# A nanobody against a Dabb family protein

An arginine on one of the target's helices is the landmark of this site, and side chains from all three CDRs of the starting nanobody gather around it. The target is a Dabb family protein from Chloroflexota, possibly one domain of it.

Target sequence: MRLPLPEPGPATESVTAPRPLTHVVLFKLQDRSNDNVQRAAAMLRSLAGVVPTLREIEVGVNVVVSARAYDIALVTRFDSLADMEAYQIHPRHQAVSATMRELSEAIVAVDYESAQPS

Starting nanobody: QVQLVESGGGLVQSGDSLRLSCTASGRDFSLMDVGWYRQAPGKRRELVADIGPDGNTPYADSVKGRFTISRDNTKDTVYLQMNSLKPEDTAVYYCNAFLQRGMELYWGKGTQVTVSS

Modelled complex:
Amino acid sequence: MRLPLPEPGPATESVTAPRPLTHVVLFKLQDRSNDNVQRAAAMLRSLAGVVPTLREIEVGVNVVVSARAYDIALVTRFDSLADMEAYQIHPRHQAVSATMRELSEAIVAVDYESAQPS
Amino acid sequence: QVQLVESGGGLVQSGDSLRLSCTASGRDFSLMDVGWYRQAPGKRRELVADIGPDGNTPYADSVKGRFTISRDNTKDTVYLQMNSLKPEDTAVYYCNAFLQRGMELYWGKGTQVTVSS
Repeated sequence: MRLPLPEPGPATESVTAPRPLTHVVLFKLQDRSNDNVQRAAAMLRSLAGVVPTLREIEVGVNVVVSARAYDIALVTRFDSLADMEAYQIHPRHQAVSATMRELSEAIVAVDYESAQPS
Repeated sequence: QVQLVESGGGLVQSGDSLRLSCTASGRDFSLMDVGWYRQAPGKRRELVADIGPDGNTPYADSVKGRFTISRDNTKDTVYLQMNSLKPEDTAVYYCNAFLQRGMELYWGKGTQVTVSS
């Protein structure tokens, strides 16, 4: 077995460290009624102002009906990956997360550094 | 990426036992809540049993005393021992895994359990 040698690193820390991180989560709910979607969205919004490392939060409810559509988007921003990890273990996040598990049919996410591609 | 593969379903008689297994491939199994849901024809999918990383094991009232959930983190596997099966236990049983910190939700494809009178 041959492992490739590590590439010589780019200029360290430049535009990528520490970089703002955007964490996007999409939820498809089991009960997709408007009342249930609005209640779930409100619960997600309750994270605002509570978690110290959470810089920005946007919770959107889908308005375009299609077979591929999910119901709720959660967009959160952090100063770094470490700050996102601190958010994820915060007790308020853990409580919201447990509830979203019970309400959801599917959950998908993407995480990316907001400043520059790395 | 986690994938879940169930096994152990089948056709049995009322009063029989079955053991379901669900093996995860991927990472972080020991940090996940893992468990079983079921869906009977014409009904919503419902929780049967779950086991968290801390060992907390909630059960549906309809299965308490008859079903036992356990996990083996060295094999990335969760088990459901189903004793004293009844016709109303007939359903497709789905393995579920959830990583709370990232809200990562995974489902298996399901295994049929049929309990005849």

All structures and changes in binding described here come from computation, not experiment. Residues are numbered sequentially along each chain, without an antibody scheme.

The landmark is target R101, which meets the binder's D33, D50, N96 and F98. The binder's CDR3 runs along that helix and reaches a neighboring strand, where target E105 forms a salt bridge with binder R45 and a backbone hydrogen bond with binder W107. The binder has an R101 of its own, in CDR3. Every swap is in the binder, and each candidate is compared with the best design so far, initially the starting nanobody.

## 1. D50Q, F98T, G102T

With D50Q, F98T and G102T, predicted affinity falls sharply. The candidate has no reliable pose, so only the old contacts offer clues. Glutamine removes the CDR2 charge that pairs with target R101, threonine replaces the ring lying against target S97 and R101, and the CDR3 glycine near target Q88 gains a branched side chain. Any of these could be responsible.

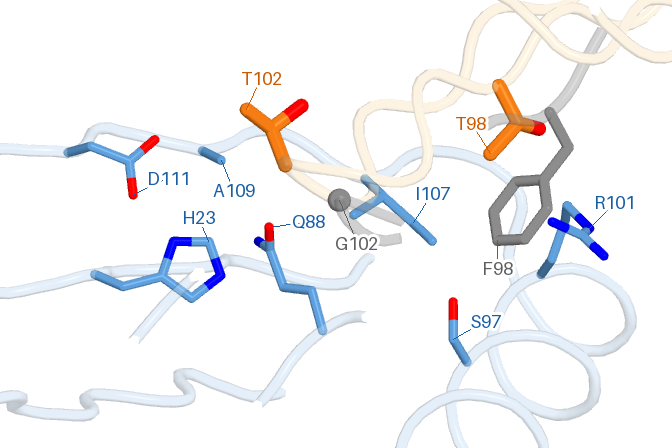
F98T and G102T near target Q88, S97 and R101, with old side chains gray, new ones orange and target residues blue. Throughout, dashed lines are the polar contacts of just the one model drawn; the description keeps to bonds found in a majority of the models.

## 2. D33G, F98I

Pairing D33G with F98I is predicted to weaken binding greatly, leaving the placement uncertain. D33, in CDR1, hydrogen-bonds to target R101 through backbone, a contact glycine might loosen. Isoleucine stays hydrophobic but lacks the flat face that F98 offers the arginine.

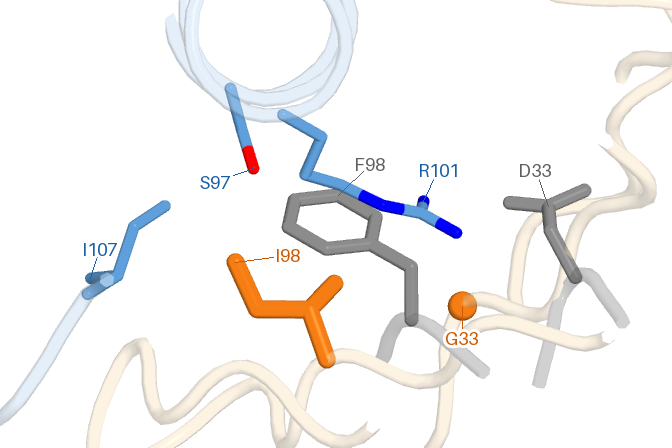
F98I and D33G with target S97, R101 and I107.

## 3. D50E, Q100E, L105F

The candidate carrying D50E, Q100E and L105F badly underperforms in silico. No dependable complex emerges. Glutamate keeps the charge at 50 but changes its reach, while at 100 it cannot donate the hydrogen bond that glutamine gives the backbone of target Q94. Phenylalanine also adds bulk where L105 rests on target S104, A106 and I107.

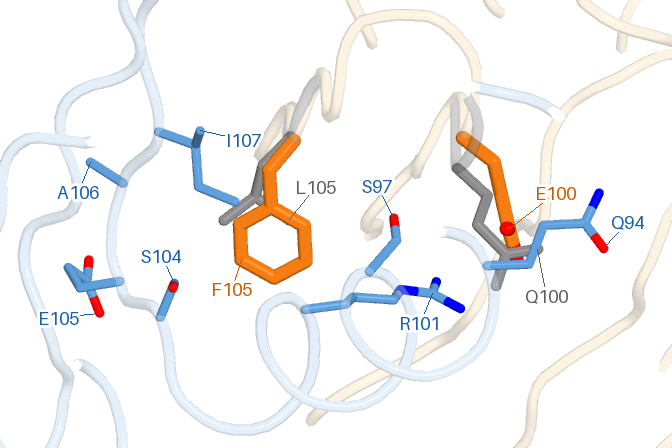
Q100E and L105F, overlaid on the earlier pose, near target Q94, S97, S104 and I107.

## 4. L105V

L105V alone makes the modelled interaction much weaker. Even this conservative CDR3 swap leaves the pose unresolved. Valine is shorter and branches closer to the backbone, so it probably cannot cover target S104, A106 and I107 as leucine does.

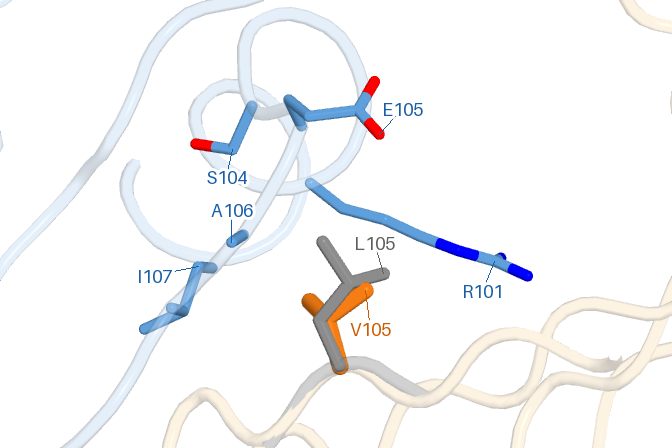
L105V, overlaid on the earlier pose, beside target S104, E105, A106 and I107.

## 5. D54S, Q100G

Together, D54S and Q100G are expected to hurt considerably. The candidate finds no settled position on the target. D54, in CDR2, has no lasting contact, whereas Q100 lies against target Q94 and S97 and hydrogen-bonds to both. Losing that side chain is the likelier cause, though the swaps are not separated.

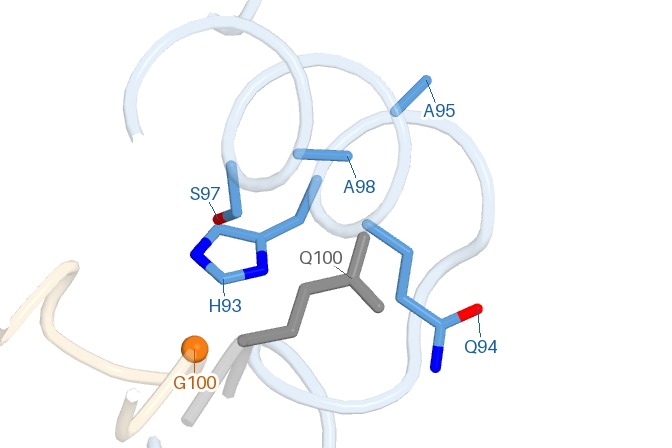
Q100G beside target H93, Q94, S97 and A98.

## 6. F98L, M103F

Predicted affinity drops steeply with F98L and M103F, and the pose becomes doubtful. Position 98 loses its ring, while 103 gains one. The flexible M103 nestles among target F27, H93, S97 and I107, a space that a rigid phenyl group may fit poorly.

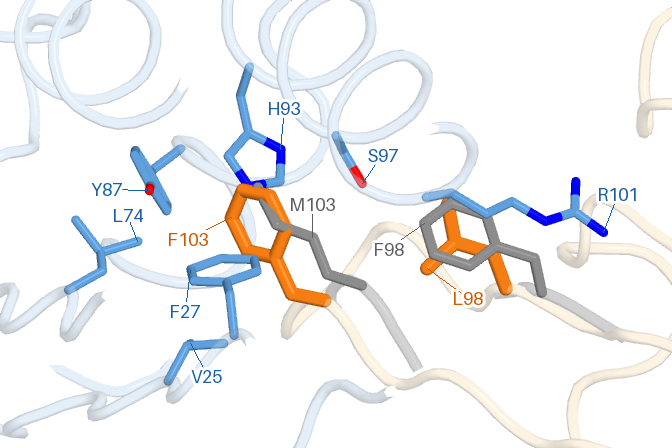
M103F and F98L with target F27, H93, S97 and R101.

## 7. L105G

L105G is predicted to weaken binding severely. No trustworthy pose results. Glycine removes the whole side chain that covers target S104, A106 and I107, which supports the idea that this patch needs a substantial nonpolar partner.

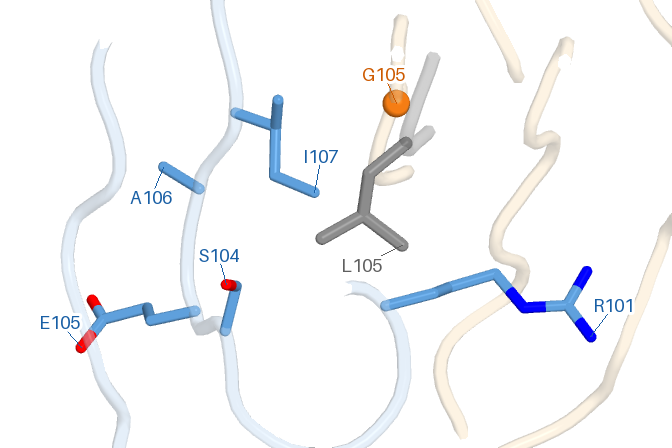
L105G beside target S104, A106 and I107.

## 8. V34I, D50L, F98V

Combining V34I, D50L and F98V underperforms by a wide margin in silico, without a clear binding arrangement. V34, in CDR1, only grazes target R101. The other swaps remove both the arginine's salt bridge and its aromatic neighbor, plausibly the greater losses.

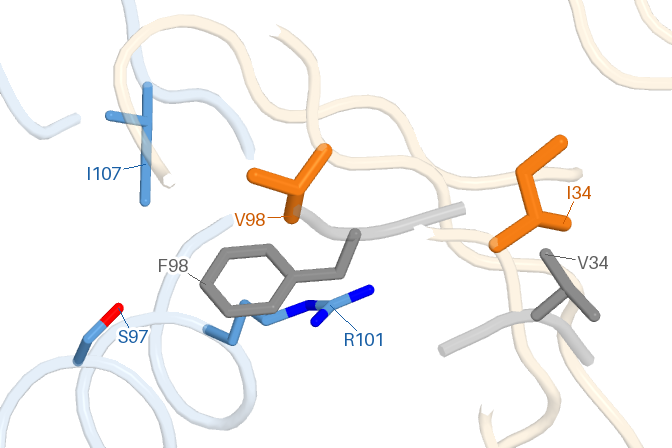
F98V and V34I near target S97, R101 and I107.

## 9. L105R

The modelled interaction gets far weaker with L105R, and its geometry is uncertain. Arginine has ample length, but brings a charge to the contact with target A106 and I107, close to target R101. Having target E105 nearby evidently does not compensate. With valine and glycine also faring poorly, both shape and hydrophobicity seem to matter here.

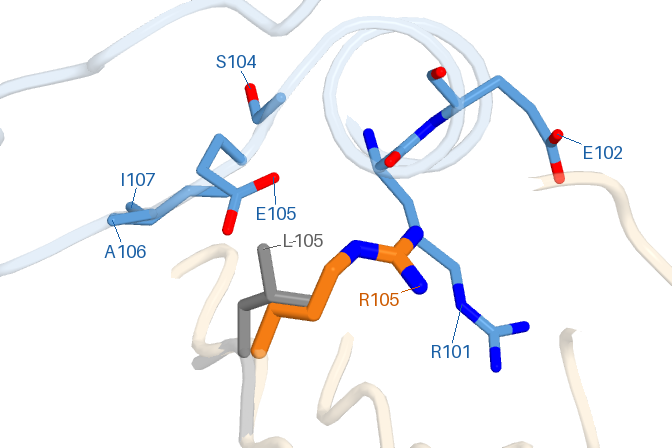
L105R, overlaid on the earlier pose, near target R101, E105, A106 and I107.

## 10. D33L, F98Y

With D33L and F98Y, predicted affinity rises, and this becomes the best design so far. L33 lies against target R101 in place of the old backbone hydrogen bond. Y98 keeps the ring's contacts with target S97 and R101 and adds hydrogen bonds to the side chain and backbone of S97. Tyrosine thus seems to suit a spot that offers both a surface to cover and polar partners, although either swap could supply the gain.

Elsewhere, binder Q100 stops packing against target Q94, and binder R101 exchanges its backbone hydrogen bond to target Q88 for packing.

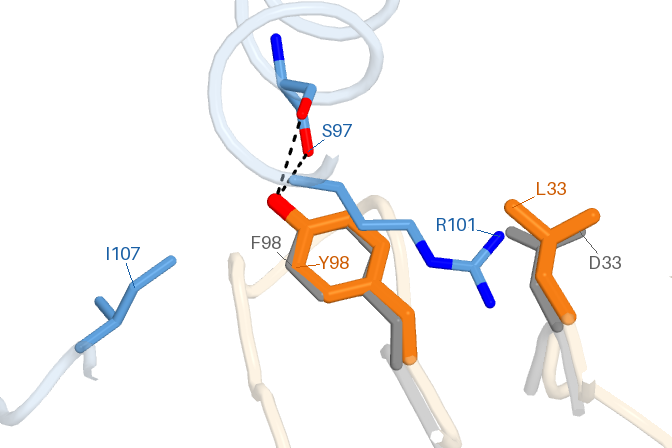
F98Y and D33L with target S97, R101 and I107.

## 11. Y98Q, M103Q

Introducing Y98Q and M103Q is expected to hurt a great deal. The candidate cannot be placed with confidence. Glutamine can hydrogen-bond at 98 but supplies no ring. At 103, it puts a polar amide into the largely nonpolar space that methionine now occupies among target F27, H93, V96 and S97.

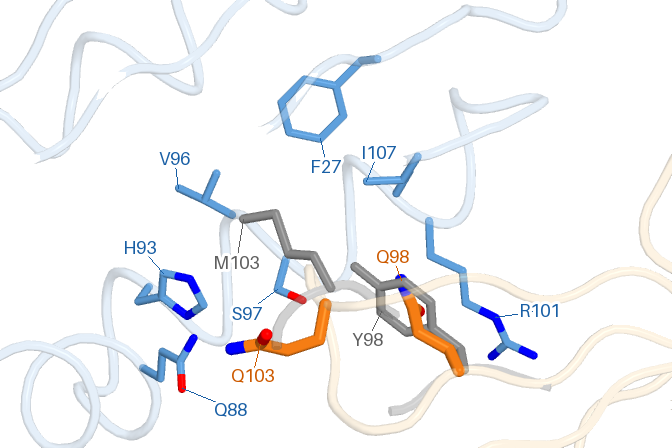
M103Q and Y98Q, overlaid on the earlier pose, with target F27, H93, V96, S97 and R101.

## 12. D50Q, L105F

D50Q with L105F strongly underperforms in silico, yielding no convincing pose. Both swaps appeared in earlier combinations, and the presence of L33 and Y98 does not rescue this pairing. The lost salt bridge to target R101, the extra bulk against target S104, A106 and I107, or both may be at fault.

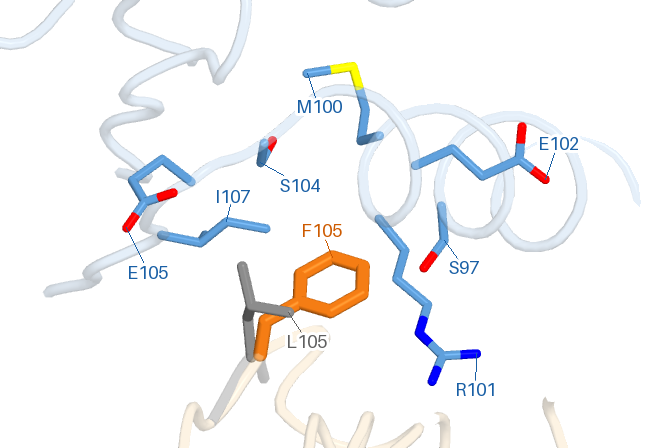
L105F, overlaid on the earlier pose, near target R101, S104, E105 and I107.

## 13. R101K, L105Q

For R101K plus L105Q, predicted affinity falls a long way, and the pose is unreliable. Lysine keeps the charge of binder R101 but loses the flat guanidinium group of a side chain that rests on target Q88. Glutamine makes position 105 polar, and the single swaps there already suggest that leucine is hard to replace.

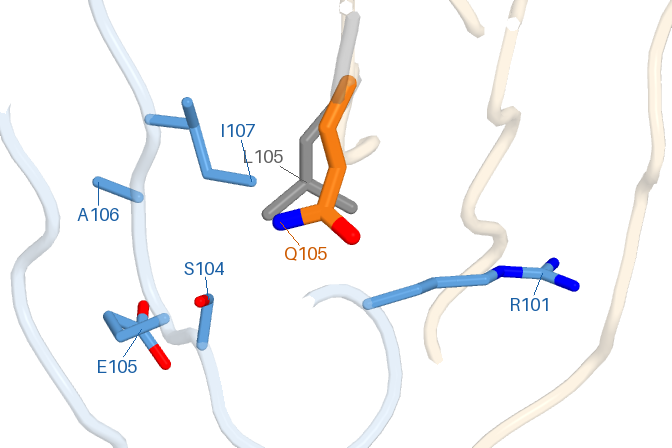
L105Q, overlaid on the earlier pose, beside target S104, A106 and I107.

## 14. G102H

G102H is predicted to strengthen binding and is carried forward. Histidine only brushes target Q88, just as glycine did, so its own contacts do not explain the gain. Nearby, binder Q100 gives up its hydrogen bond to the backbone of target Q94 and begins to lean on target A98, which may reflect a small adjustment of CDR3.

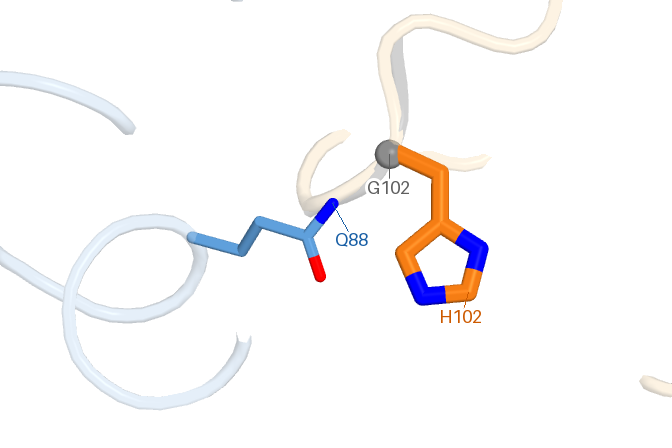
G102H next to target Q88.

## 15. D28G, P58K, Q100L

The candidate with D28G, P58K and Q100L outperforms the best design so far in silico, and all three swaps are kept. Positions 28 in CDR1 and 58 in CDR2 make no persistent target contact before or after. L100 loses glutamine's hydrogen bond to target Q94 but lies across target Q94, S97 and A98, retaining the backbone hydrogen bond to S97.

Nonpolar cover of this helix is a plausible benefit, consistent with the poor results of the glutamate and glycine candidates, but Q100L is not tested alone. Binder R44, in the framework, also gains contact with target D31, while binder M103 loses touch with target V96.

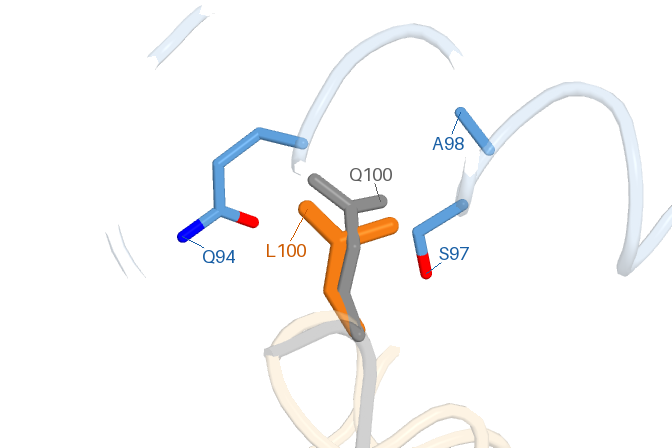
Q100L against target Q94, S97 and A98.

## 16. L33F, M103L

L33F and M103L together make the modelled interaction much weaker, with no secure pose. Phenylalanine may crowd target R101 where leucine fits. At 103, leucine is hydrophobic but shorter and branched, so it may not follow methionine's path among target F27, H93, S97 and I107.

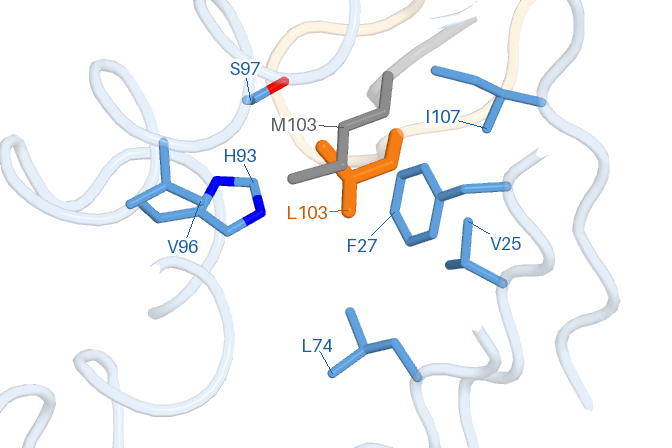
M103L among target F27, H93, S97 and I107.

## 17. L33D, G35W, R101L

The set L33D, G35W and R101L is expected to hurt severely. Its position on the target is unresolved. Aspartate restores the starting residue at 33, giving up leucine's contact with target R101. Tryptophan adds great bulk at a CDR1 glycine already skimming that arginine, so a clash is plausible. Binder R101 also loses the long polar side chain that meets target Q88.

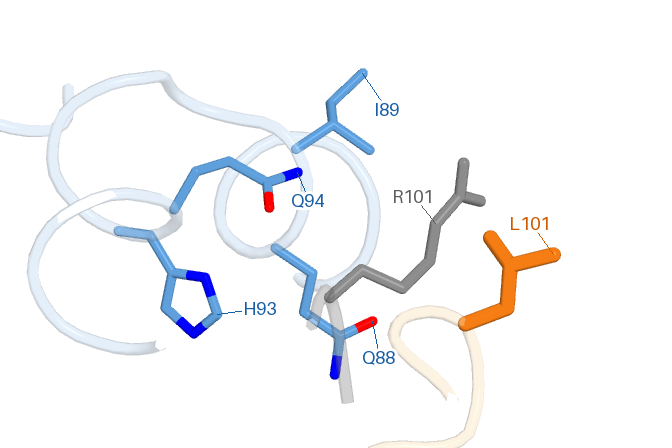
R101L, overlaid on the earlier pose, near target Q88, I89, H93 and Q94.

## What this target wants from a binder

The best design overall is candidate 15, which carries D28G, D33L, P58K, F98Y, Q100L and G102H. It far outperforms the starting nanobody in silico, and its interface is predicted with confidence.

Final sequence: QVQLVESGGGLVQSGDSLRLSCTASGRGFSLMLVGWYRQAPGKRRELVADIGPDGNTKYADSVKGRFTISRDNTKDTVYLQMNSLKPEDTAVYYCNAYLLRHMELYWGKGTQVTVSS

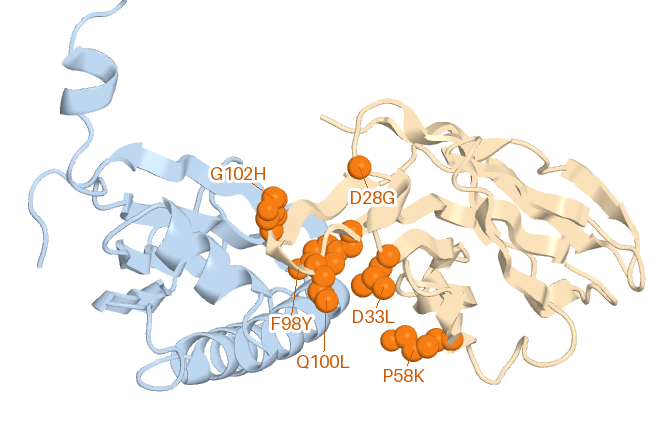
The final complex, with the target pale blue, the binder pale orange and side chains that differ from the start as orange spheres.

The predictions favor surrounding target R101 with mixed chemistry: binder D50 for a salt bridge, N96 for a hydrogen bond, and L33 and an aromatic ring at 98 for packing. Tyrosine is the preferred ring because it also hydrogen-bonds to target S97. Every candidate that removes the ring or replaces D50 fares much worse, though always with other swaps present.

Along CDR3, they favor nonpolar side chains of particular shapes: L100 across the helix, flexible M103 against target F27, H93 and I107, and L105 over target S104 through I107. The evidence is firmest at 105, where valine, glycine and arginine each cause a large predicted loss alone. Binder R101 stays against target Q88, and H102 is favored for reasons that remain unclear.

At the edges, framework R44 and R45 form salt bridges with target D31 and E105, and W107 hydrogen-bonds to the target's E105 backbone, although none is tested by a swap. The predictions argue most clearly against shrinking or charging position 105 and, more tentatively, against losing the ring at 98, replacing D50 or M103, or crowding target R101 with bulky CDR1 side chains.